# Designing a nanobody against a Streptomyces RICIN domain-containing protein

The target, a RICIN domain-containing protein from an unclassified Streptomyces: MGTKRCLAVPNDSTANGTQLFQWTCSNGTEQLWRLENVAGGNGDRYIVRNSNSQKCLAMPGASVEDGVQAIQWACSGDDEQVWIHDSIGRVRNLHSGKCLVVPSGSTTIGTRVIQWPCTTGDEQKWTW

The starting nanobody (both chains are numbered sequentially): QVQLVESGGGSAQPGGSLRLSCAVSGSISNVSPMGWFRQAPGKQRELVARIYANIGETNYADSVKGRFTISRDNGWNTVYLQSNSLKPEDSAVYYCNVKAYNRLLFRIQDYWGQGTQVTVSS

Structure prediction before any mutation:
Amino acid sequence: MGTKRCLAVPNDSTANGTQLFQWTCSNGTEQLWRLENVAGGNGDRYIVRNSNSQKCLAMPGASVEDGVQAIQWACSGDDEQVWIHDSIGRVRNLHSGKCLVVPSGSTTIGTRVIQWPCTTGDEQKWTW
Amino acid sequence: QVQLVESGGGSAQPGGSLRLSCAVSGSISNVSPMGWFRQAPGKQRELVARIYANIGETNYADSVKGRFTISRDNGWNTVYLQSNSLKPEDSAVYYCNVKAYNRLLFRIQDYWGQGTQVTVSS
């Protein structure tokens, strides 16, 4: 079972570096993300833009470390803001090679969304 | 700061081999692709080979597929280009390229080596 929650920017923040959490899904624009295709690969590379802030899903400091929480940041097109969306629903960072996950498959509201080595677990599968 | 130093260039006969090396130093903490580009006189710089080690992908220009192999050591300190079955059209200045995070600019930046000449006799 994948998470029944949404990736969200807390408090409608528009600031660079705002850390992202799992939250109850709503129609709020801070939880609405648009996948915008970018060149490369087999057409499976995207920037992921927040509808409220117009900022991009990113890994802070282009980190390659496990467990680092995802943020929003001004869209640059740099690799830490480019994600590979695969056929089983994983969202893999082009720079780090790691997948966007909710730790341990938690459904708890406010759980940090992090990068982690890619697996086939439902906690790494996202729908749009 | 990131510095790249190429070596291993030189002259070869058609069908010969050269192994290019690029020693990468400085604050390299979060490697994106590493690659080799080349530029012949009067031509644009072109991609030869690129390795995305963190996602397990390599890419090659069509003109070098099957002849050139890109690789890196375990620590991303050195990237290699094994260039086999060399042809006169492979003659060019070869440049190493790495993308790395620049903490002062808060951006991933391209870093380039000075270039190493490869000359294949015609």
């Amino acid at each position: 079972m994948g998470t029944k929650r949404c990736l969200a920017v807390p408090n409608d923040s528009t600031a660079n570096g705002t850390q992202l959490f799992q939250w109850t899904c709503s129609n709020g624009t801070e939880q609405l993300w648009r996948l915008e295709n970018v060149a490369g690969g087999n057409g499976d590379r995207y920037i992921v833009r927040n509808s409220n802030s117009q900022k991009c899903l990113a890994m802070p400091g282009a980190s390659v470390e496990d467990g680092v929480q995802a943020i929003q940041w001004a869209c640059s097109g740099d690799d830490e803001q480019v994600w590979i969306h695969d056929s089983i629903g994983r969202v893999r960072n082009l720079h780090s090679g790691k997948c966007l996950v909710v730790p341990s498959g938690s459904t708890t509201i406010g759980t940090r969304v992090i990068q982690w080595p890619c697996t086939t677990g439902d906690e790494q599968k996202w729908t749009w | 700061q990131v510095q790249l130093v190429e070596s291993g260039g030189g002259s070869a006969q058609p069908g010969g081999s050269l192994r290019l090396s690029c020693a990468v130093s400085g604050s390299i903490s979060n490697v994106s692709p590493m690659g080799w580009f080349r530029q012949a006189p009067g031509k644009q710089r072109e991609l030869v080979a690129r390795i995305y080690a963190n996602i397990g992908e390599t890419n090659y220009a069509d003109s070098v597929k099957g002849r050139f192999t890109i690789s890196r050591d375990n620590g991303w300190n050195t990237v290699y280009l094994q260039s086999n079955s060399l042809k006169p059209e492979d003659s060019a200045v070869y440049y190493c390229n790495v993308k790395a995070y620049n903490r002062l600019l808060f951006r991933i930046q391209d870093y380039w080596g000075q270039g190493t000449q490869v000359t294949v006799s015609s």

Every structure and binding change described here is a computational prediction, not an experimental observation.

## 1. What does p.Ile55Gly + p.Tyr101Leu do?

Prediction: The pair is expected to diminish binding. In the starting nanobody, Ile55 of CDR2 rests against the target's Ile84 and Arg92, while Tyr101 of CDR3 covers the target's Gly61 and Ala62. Glycine removes one side chain, leucine replaces the other's flat ring, and the candidate cannot be placed reliably. Either change could be responsible, so the start remains the incumbent.

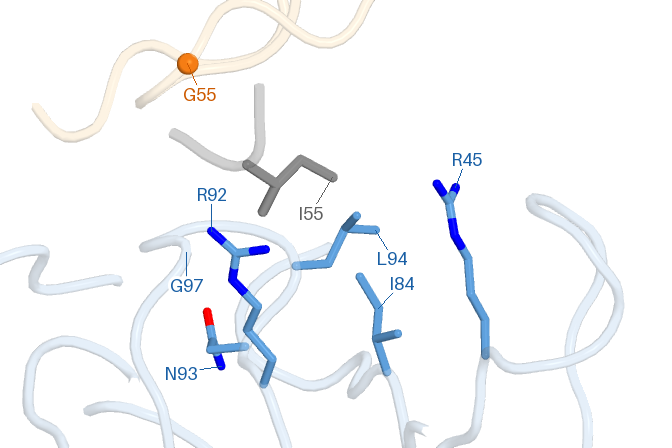
The p.Ile55Gly change, overlaid on the earlier pose near target Ile84 and Arg92, with the old side chain gray, the new one orange and target residues blue. Only one of the repeated predictions is pictured each time, with dashes for its possible hydrogen bonds; the text counts only contacts that most of the models share.

## 2. How does p.Pro33Ala fare?

Prediction: This CDR1 change is predicted to boost binding, and it becomes the incumbent. Pro33 only grazes the target's Asp79, and alanine makes no lasting contact. The differences lie elsewhere: binder Asn30 and Ser32 gain hydrogen bonds to target His95, and binder Tyr52 gains one to target Arg45. Asn30 gives up its backbone bond to His95 and its contact with target Val64. Removing proline's rigid ring may let the neighbouring residues settle more favorably.

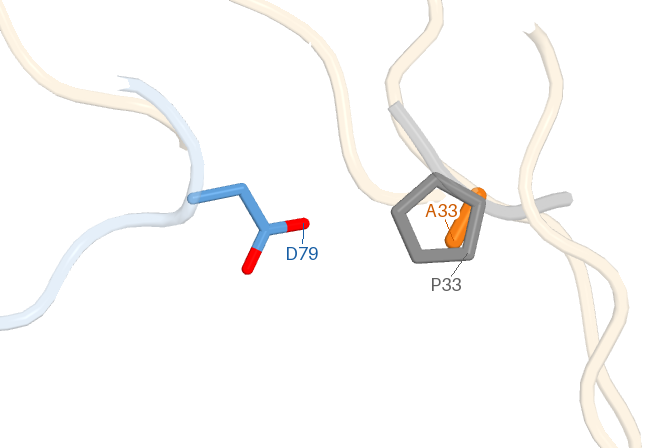
The p.Pro33Ala change beside target Asp79.

## 3. What happens with p.Glu57Leu + p.Phe106His?

Prediction: Together they are predicted to be advantageous, and both are carried forward. In CDR2, Leu57 gives up glutamate's salt bridge to target Arg45 and only brushes that residue, Ile84 and Leu94. In CDR3, His106 lies against target Trp73, which Phe106 does not hold steadily in the incumbent.

Binder Asn59 also gains hydrogen bonds to the target's Arg45 and Gly40 backbone, and binder Ile55 reaches target Gly97. Neither change can be credited alone, but the salt bridge appears replaceable.

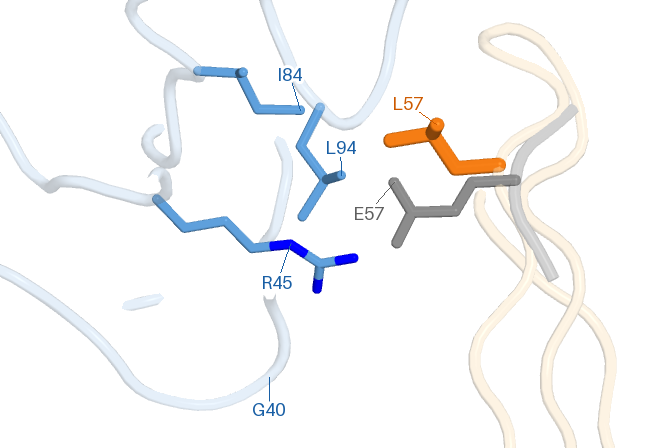
The p.Glu57Leu change among target Gly40, Arg45, Ile84 and Leu94.

## 4. What is the effect of p.Tyr101Asn?

Prediction: Binding is predicted to diminish sharply, and the incumbent stays. The binder's Tyr101 lies over target Gly61 and Ala62, small residues that offer a broad ring access to the backbone. Asparagine is probably too short and polar to cover that surface, and no dependable binding pose emerges.

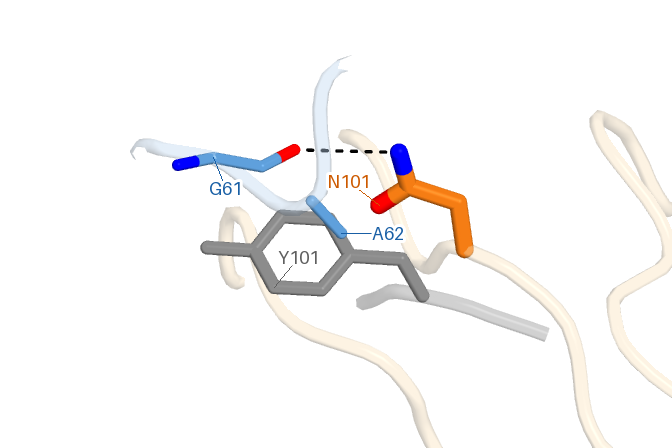
The p.Tyr101Asn change next to target Gly61 and Ala62.

## 5. How does p.Tyr101Glu compare with the incumbent?

Prediction: Glutamate is predicted to be highly damaging and is not kept. It reaches further than asparagine but still lacks a ring, and it brings a charge that target Gly61 and Ala62 cannot balance. The complex again has no reliable arrangement.

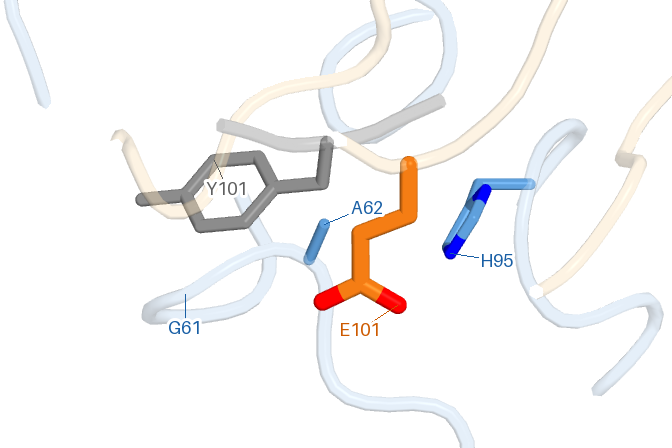
The p.Tyr101Glu change near target Gly61, Ala62 and His95.

## 6. What does p.Ile55Trp do?

Prediction: Tryptophan is predicted to boost binding, making this candidate the incumbent. Binder Ile55 touches the target's Arg92, Leu94 and Gly97. Trp55 keeps those contacts, extends to Ile84 and forms a hydrogen bond to the Leu94 backbone.

The indole ring seems to suit this patch by combining a wide nonpolar face with a hydrogen-bond donor. That apparently outweighs the loss of binder Asn59's bond to the target's Gly40 backbone.

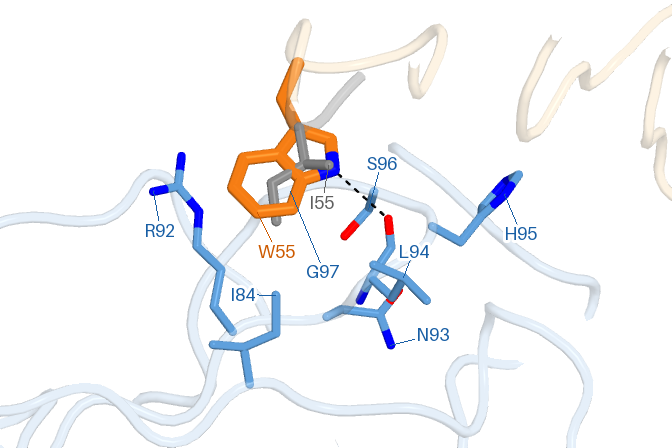
The p.Ile55Trp change among target Ile84, Arg92, Leu94 and Gly97.

## 7. What comes of p.Trp55Ile + p.His106Gly?

Prediction: The combination is predicted to be damaging, so Trp55 and His106 stay. Isoleucine loses the contact with target Ile84 and the bond to the Leu94 backbone, while glycine leaves nothing to rest against target Trp73. Binder Asn59 regains its bond to target Gly40, but binder Asn30 loses one to the target's Gly61 backbone. Undoing the tryptophan could explain the decline by itself, so the value of His106 remains uncertain.

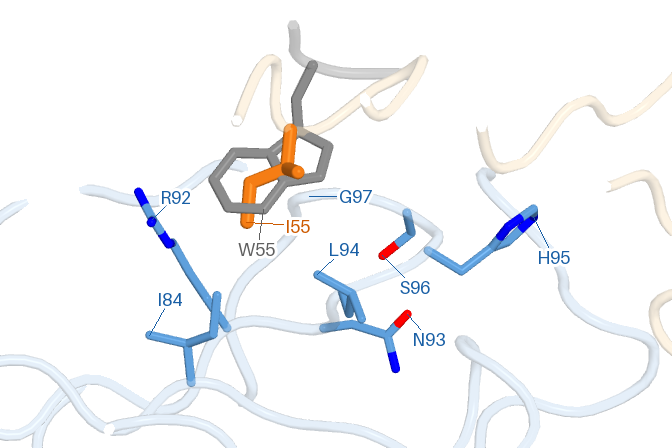
The p.Trp55Ile change near target Ile84, Arg92, Leu94 and Gly97.

## 8. How does p.Tyr101His fare?

Prediction: A large loss of binding is predicted, and Tyr101 is retained. Histidine offers a ring to target Gly61 and Ala62, yet the candidate finds no trustworthy pose. Aromatic character alone seems insufficient, and tyrosine's larger, less polar ring or its hydroxyl may be what matters.

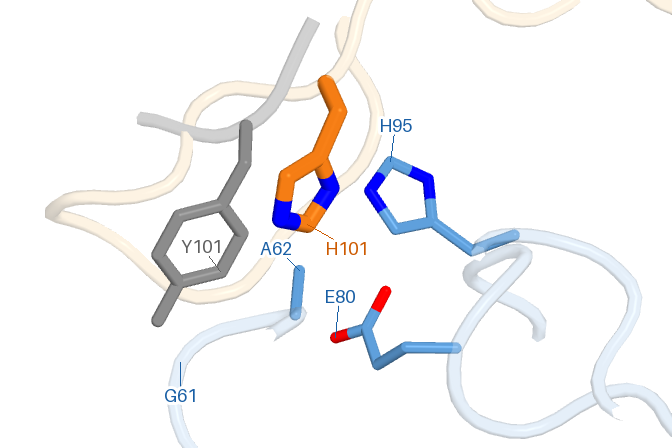
The p.Tyr101His change near target Gly61, Ala62, Glu80 and His95.

## 9. What happens with p.Ser32Ala?

Prediction: The change is predicted to diminish binding greatly and is dropped. In the binder's CDR1, Ser32 nestles against target Asp79 and His95 and forms hydrogen bonds to both. Alanine removes only the hydroxyl, yet the pose becomes uncertain, which suggests that those bonds anchor the loop.

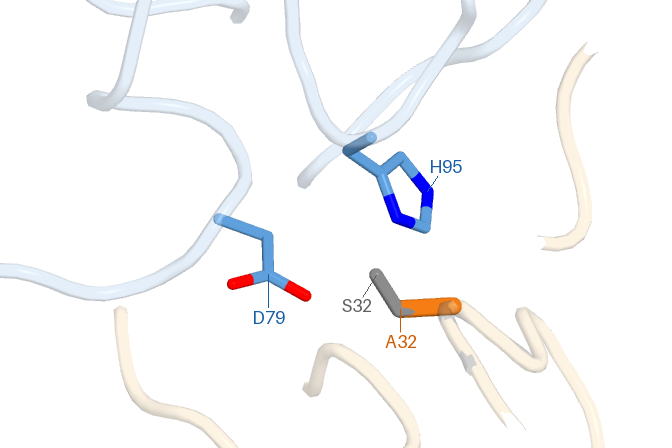
The p.Ser32Ala change, overlaid on the earlier pose beside target Asp79 and His95.

## 10. What is the effect of p.Tyr52Lys + p.Leu57Phe?

Prediction: These CDR2 changes are predicted to be severely damaging, and neither is kept. Binder Tyr52 leans on target Arg45 and Leu94 and forms a hydrogen bond to Arg45, while binder Leu57 only skims the same area. Lysine could be repelled by the arginine, and phenylalanine could crowd the site. With both changed and no reliable pose, their effects cannot be separated.

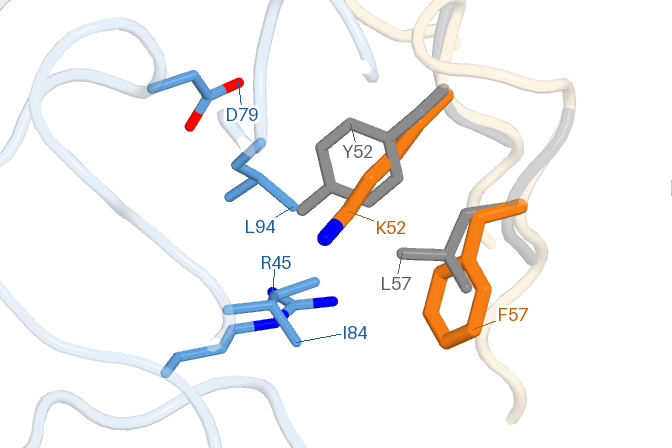
The p.Tyr52Lys + p.Leu57Phe changes, overlaid on the earlier pose near target Arg45, Asp79, Ile84 and Leu94.

## 11. What does p.Tyr52Leu do?

Prediction: Leucine is predicted to diminish binding steeply, leaving the incumbent in place. It is nonpolar enough for target Leu94 but has neither a flat face nor a hydroxyl for target Arg45, and the model cannot settle on a pose. The position seems to need tyrosine's combination of ring and polar tip, which lysine also lacks.

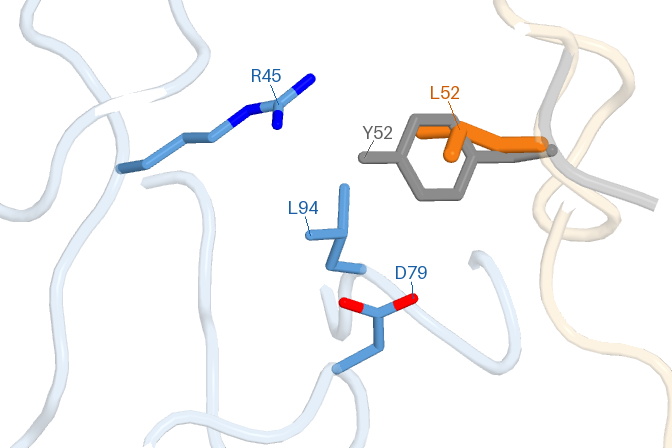
The p.Tyr52Leu change, overlaid on the earlier pose near target Arg45, Asp79 and Leu94.

## 12. What comes of p.Asn54Arg + p.Trp55Ile?

Prediction: This candidate is predicted to diminish binding and is set aside. In CDR2, Asn54 touches target Ser96 and forms a hydrogen bond to the target's His95 backbone. Arginine keeps Ser96 and reaches Val64 but loses that bond, while Ile55 again forfeits target Ile84 and the Leu94 backbone bond.

Binder Asn30 also loses its bond to target Gly61, and binder His106 leaves target Trp73. Because the tryptophan goes too, arginine's own cost is unknown.

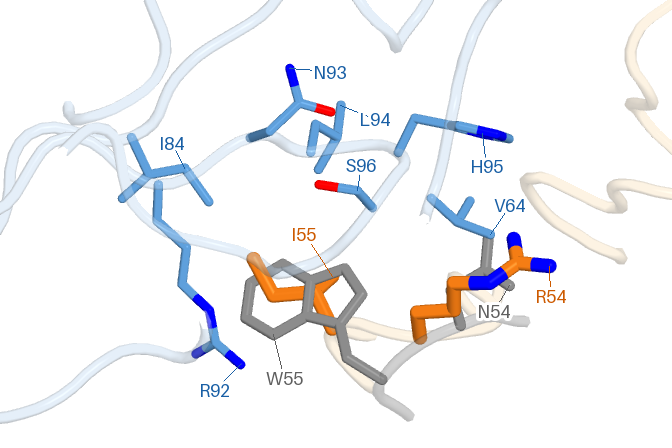
The p.Asn54Arg + p.Trp55Ile changes near target Val64, Ile84, Leu94, His95 and Ser96.

## 13. How does p.Ser32Asp fare?

Prediction: Aspartate is predicted to be very damaging, so Ser32 stays. It replaces a hydroxyl bonded to target Asp79 and His95 with a larger, negative group. Lost hydrogen-bond donation and repulsion from Asp79 may both explain why no convincing pose remains.

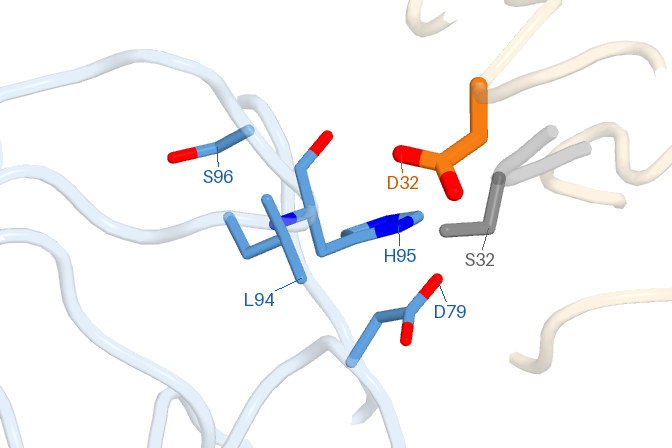
The p.Ser32Asp change near target Asp79, Leu94, His95 and Ser96.

## 14. What happens with p.Val31Ile?

Prediction: This CDR1 change is predicted to be tolerated, with binding about the same, and the incumbent keeps Val31. Both side chains make only glancing contact with target His95, so the extra carbon probably has little to gain or disturb.

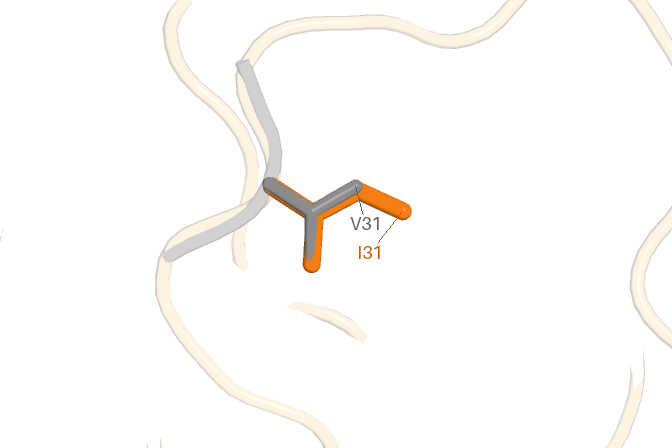
The p.Val31Ile change, with no target residue close enough to be drawn.

## 15. What is the effect of p.Ser32Tyr?

Prediction: Binding is predicted to diminish drastically, and the change is discarded. Tyrosine has a hydroxyl, but carries it much further from the backbone than serine does. It probably cannot fit against target Asp79 and His95 in the same way, and the candidate's placement is unreliable.

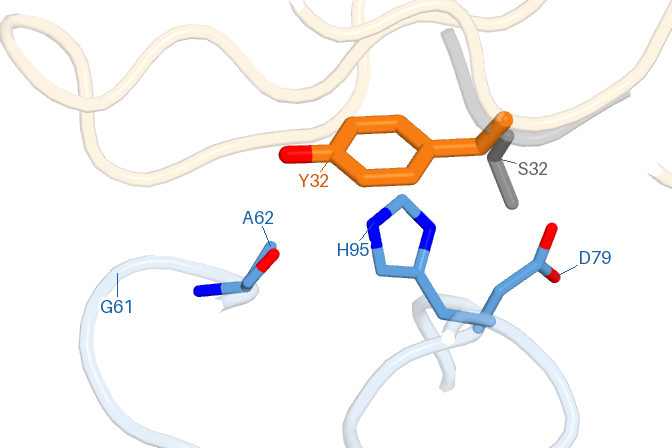
The p.Ser32Tyr change, overlaid on the earlier pose near target Gly61, Ala62, Asp79 and His95.

## 16. What does p.Asn54Asp do?

Prediction: The swap is predicted to be highly damaging and is not adopted. Aspartate has nearly the same shape as asparagine, but trades the amide donor for a negative charge. That likely breaks the bond to the target's His95 backbone, which arginine also fails to keep. Here the pose as a whole becomes doubtful.

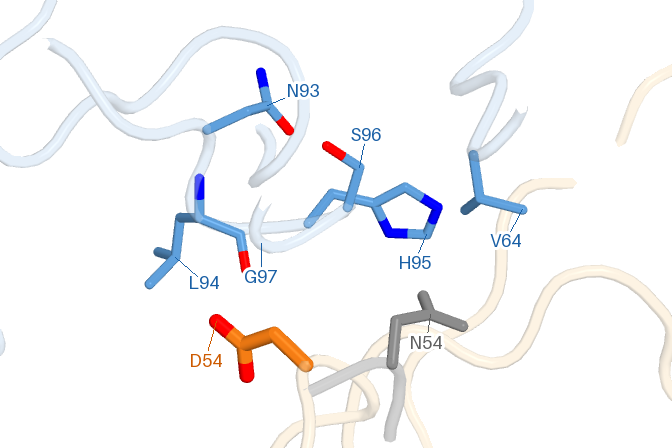
The p.Asn54Asp change, overlaid on the earlier pose near target Leu94, His95 and Ser96.

## 17. What comes of p.Ser32Gln + p.Tyr101Asn?

Prediction: The pair is predicted to diminish binding severely, and the incumbent holds. Glutamine lengthens the side chain facing target Asp79 and His95, while asparagine removes the ring over target Gly61 and Ala62. No credible pose results. Since p.Tyr101Asn alone is predicted to be very damaging, this says little about glutamine.

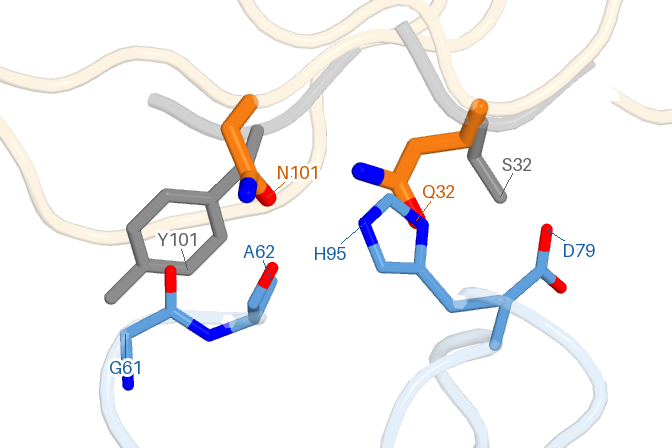
The p.Ser32Gln + p.Tyr101Asn changes, overlaid on the earlier pose near target Gly61, Ala62, Asp79 and His95.

## 18. How does p.Lys99Gln fare?

Prediction: Glutamine is predicted to be strongly damaging, so Lys99 stays. This CDR3 lysine forms a salt bridge with target Asp79. Glutamine is polar but shorter and neutral, and the candidate lacks a reliable pose, suggesting that Asp79 needs a positive partner within reach.

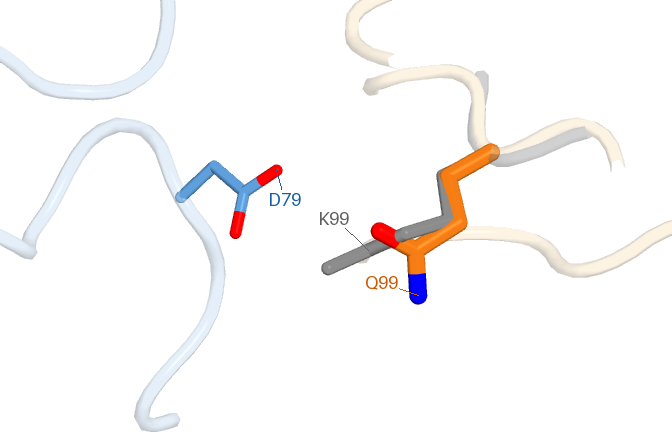
The p.Lys99Gln change, overlaid on the earlier pose beside target Asp79.

## The best design and what the target wants

Candidate 6 is the best overall, carrying p.Pro33Ala + p.Ile55Trp + p.Glu57Leu + p.Phe106His. It is predicted to bind far better than the start, with a confidently modelled interface.

Its sequence: QVQLVESGGGSAQPGGSLRLSCAVSGSISNVSAMGWFRQAPGKQRELVARIYANWGLTNYADSVKGRFTISRDNGWNTVYLQSNSLKPEDSAVYYCNVKAYNRLLHRIQDYWGQGTQVTVSS

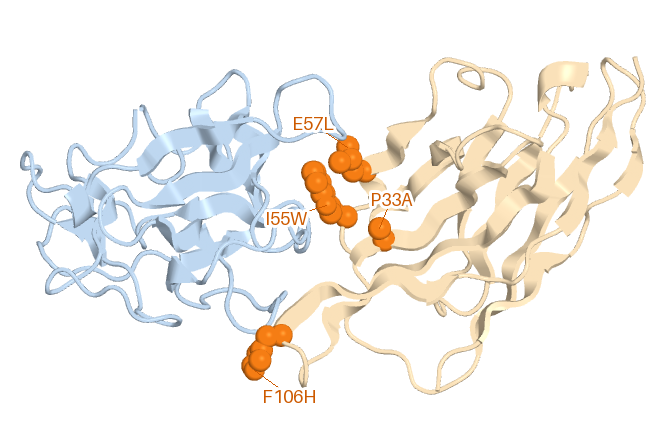
The final complex, with the target pale blue, the binder pale orange and side chains that differ from the start as orange spheres.

Around the target's Asp79 and His95, the predictions favor precisely placed polar groups on the binder: a small hydroxyl at position 32, a positive lysine at 99 and a neutral amide at 54. Alanine is preferred to proline at 33, while 31 accepts valine or isoleucine.

Elsewhere they favor large aromatic side chains. Binder Tyr52 meets target Arg45 and Leu94, Trp55 covers target Ile84, Arg92, Leu94 and Gly97, and Tyr101 lies over target Gly61 and Ala62. Leu57 and His106 are favored as a pair, with their separate contributions unresolved.

Other binder contacts go untested. Asn30 forms hydrogen bonds to target Gly61, Ala62 and His95, and Asn59 to target Arg45. Arg107 and Ile108 hold target Asp78 through a salt bridge and a backbone hydrogen bond, respectively.

On the binder, the predictions argue against shrinking the aromatics at 52, 55 and 101, placing a negative charge at 32, 54 or 101, removing the hydroxyl or adding bulk at 32, and neutralizing Lys99.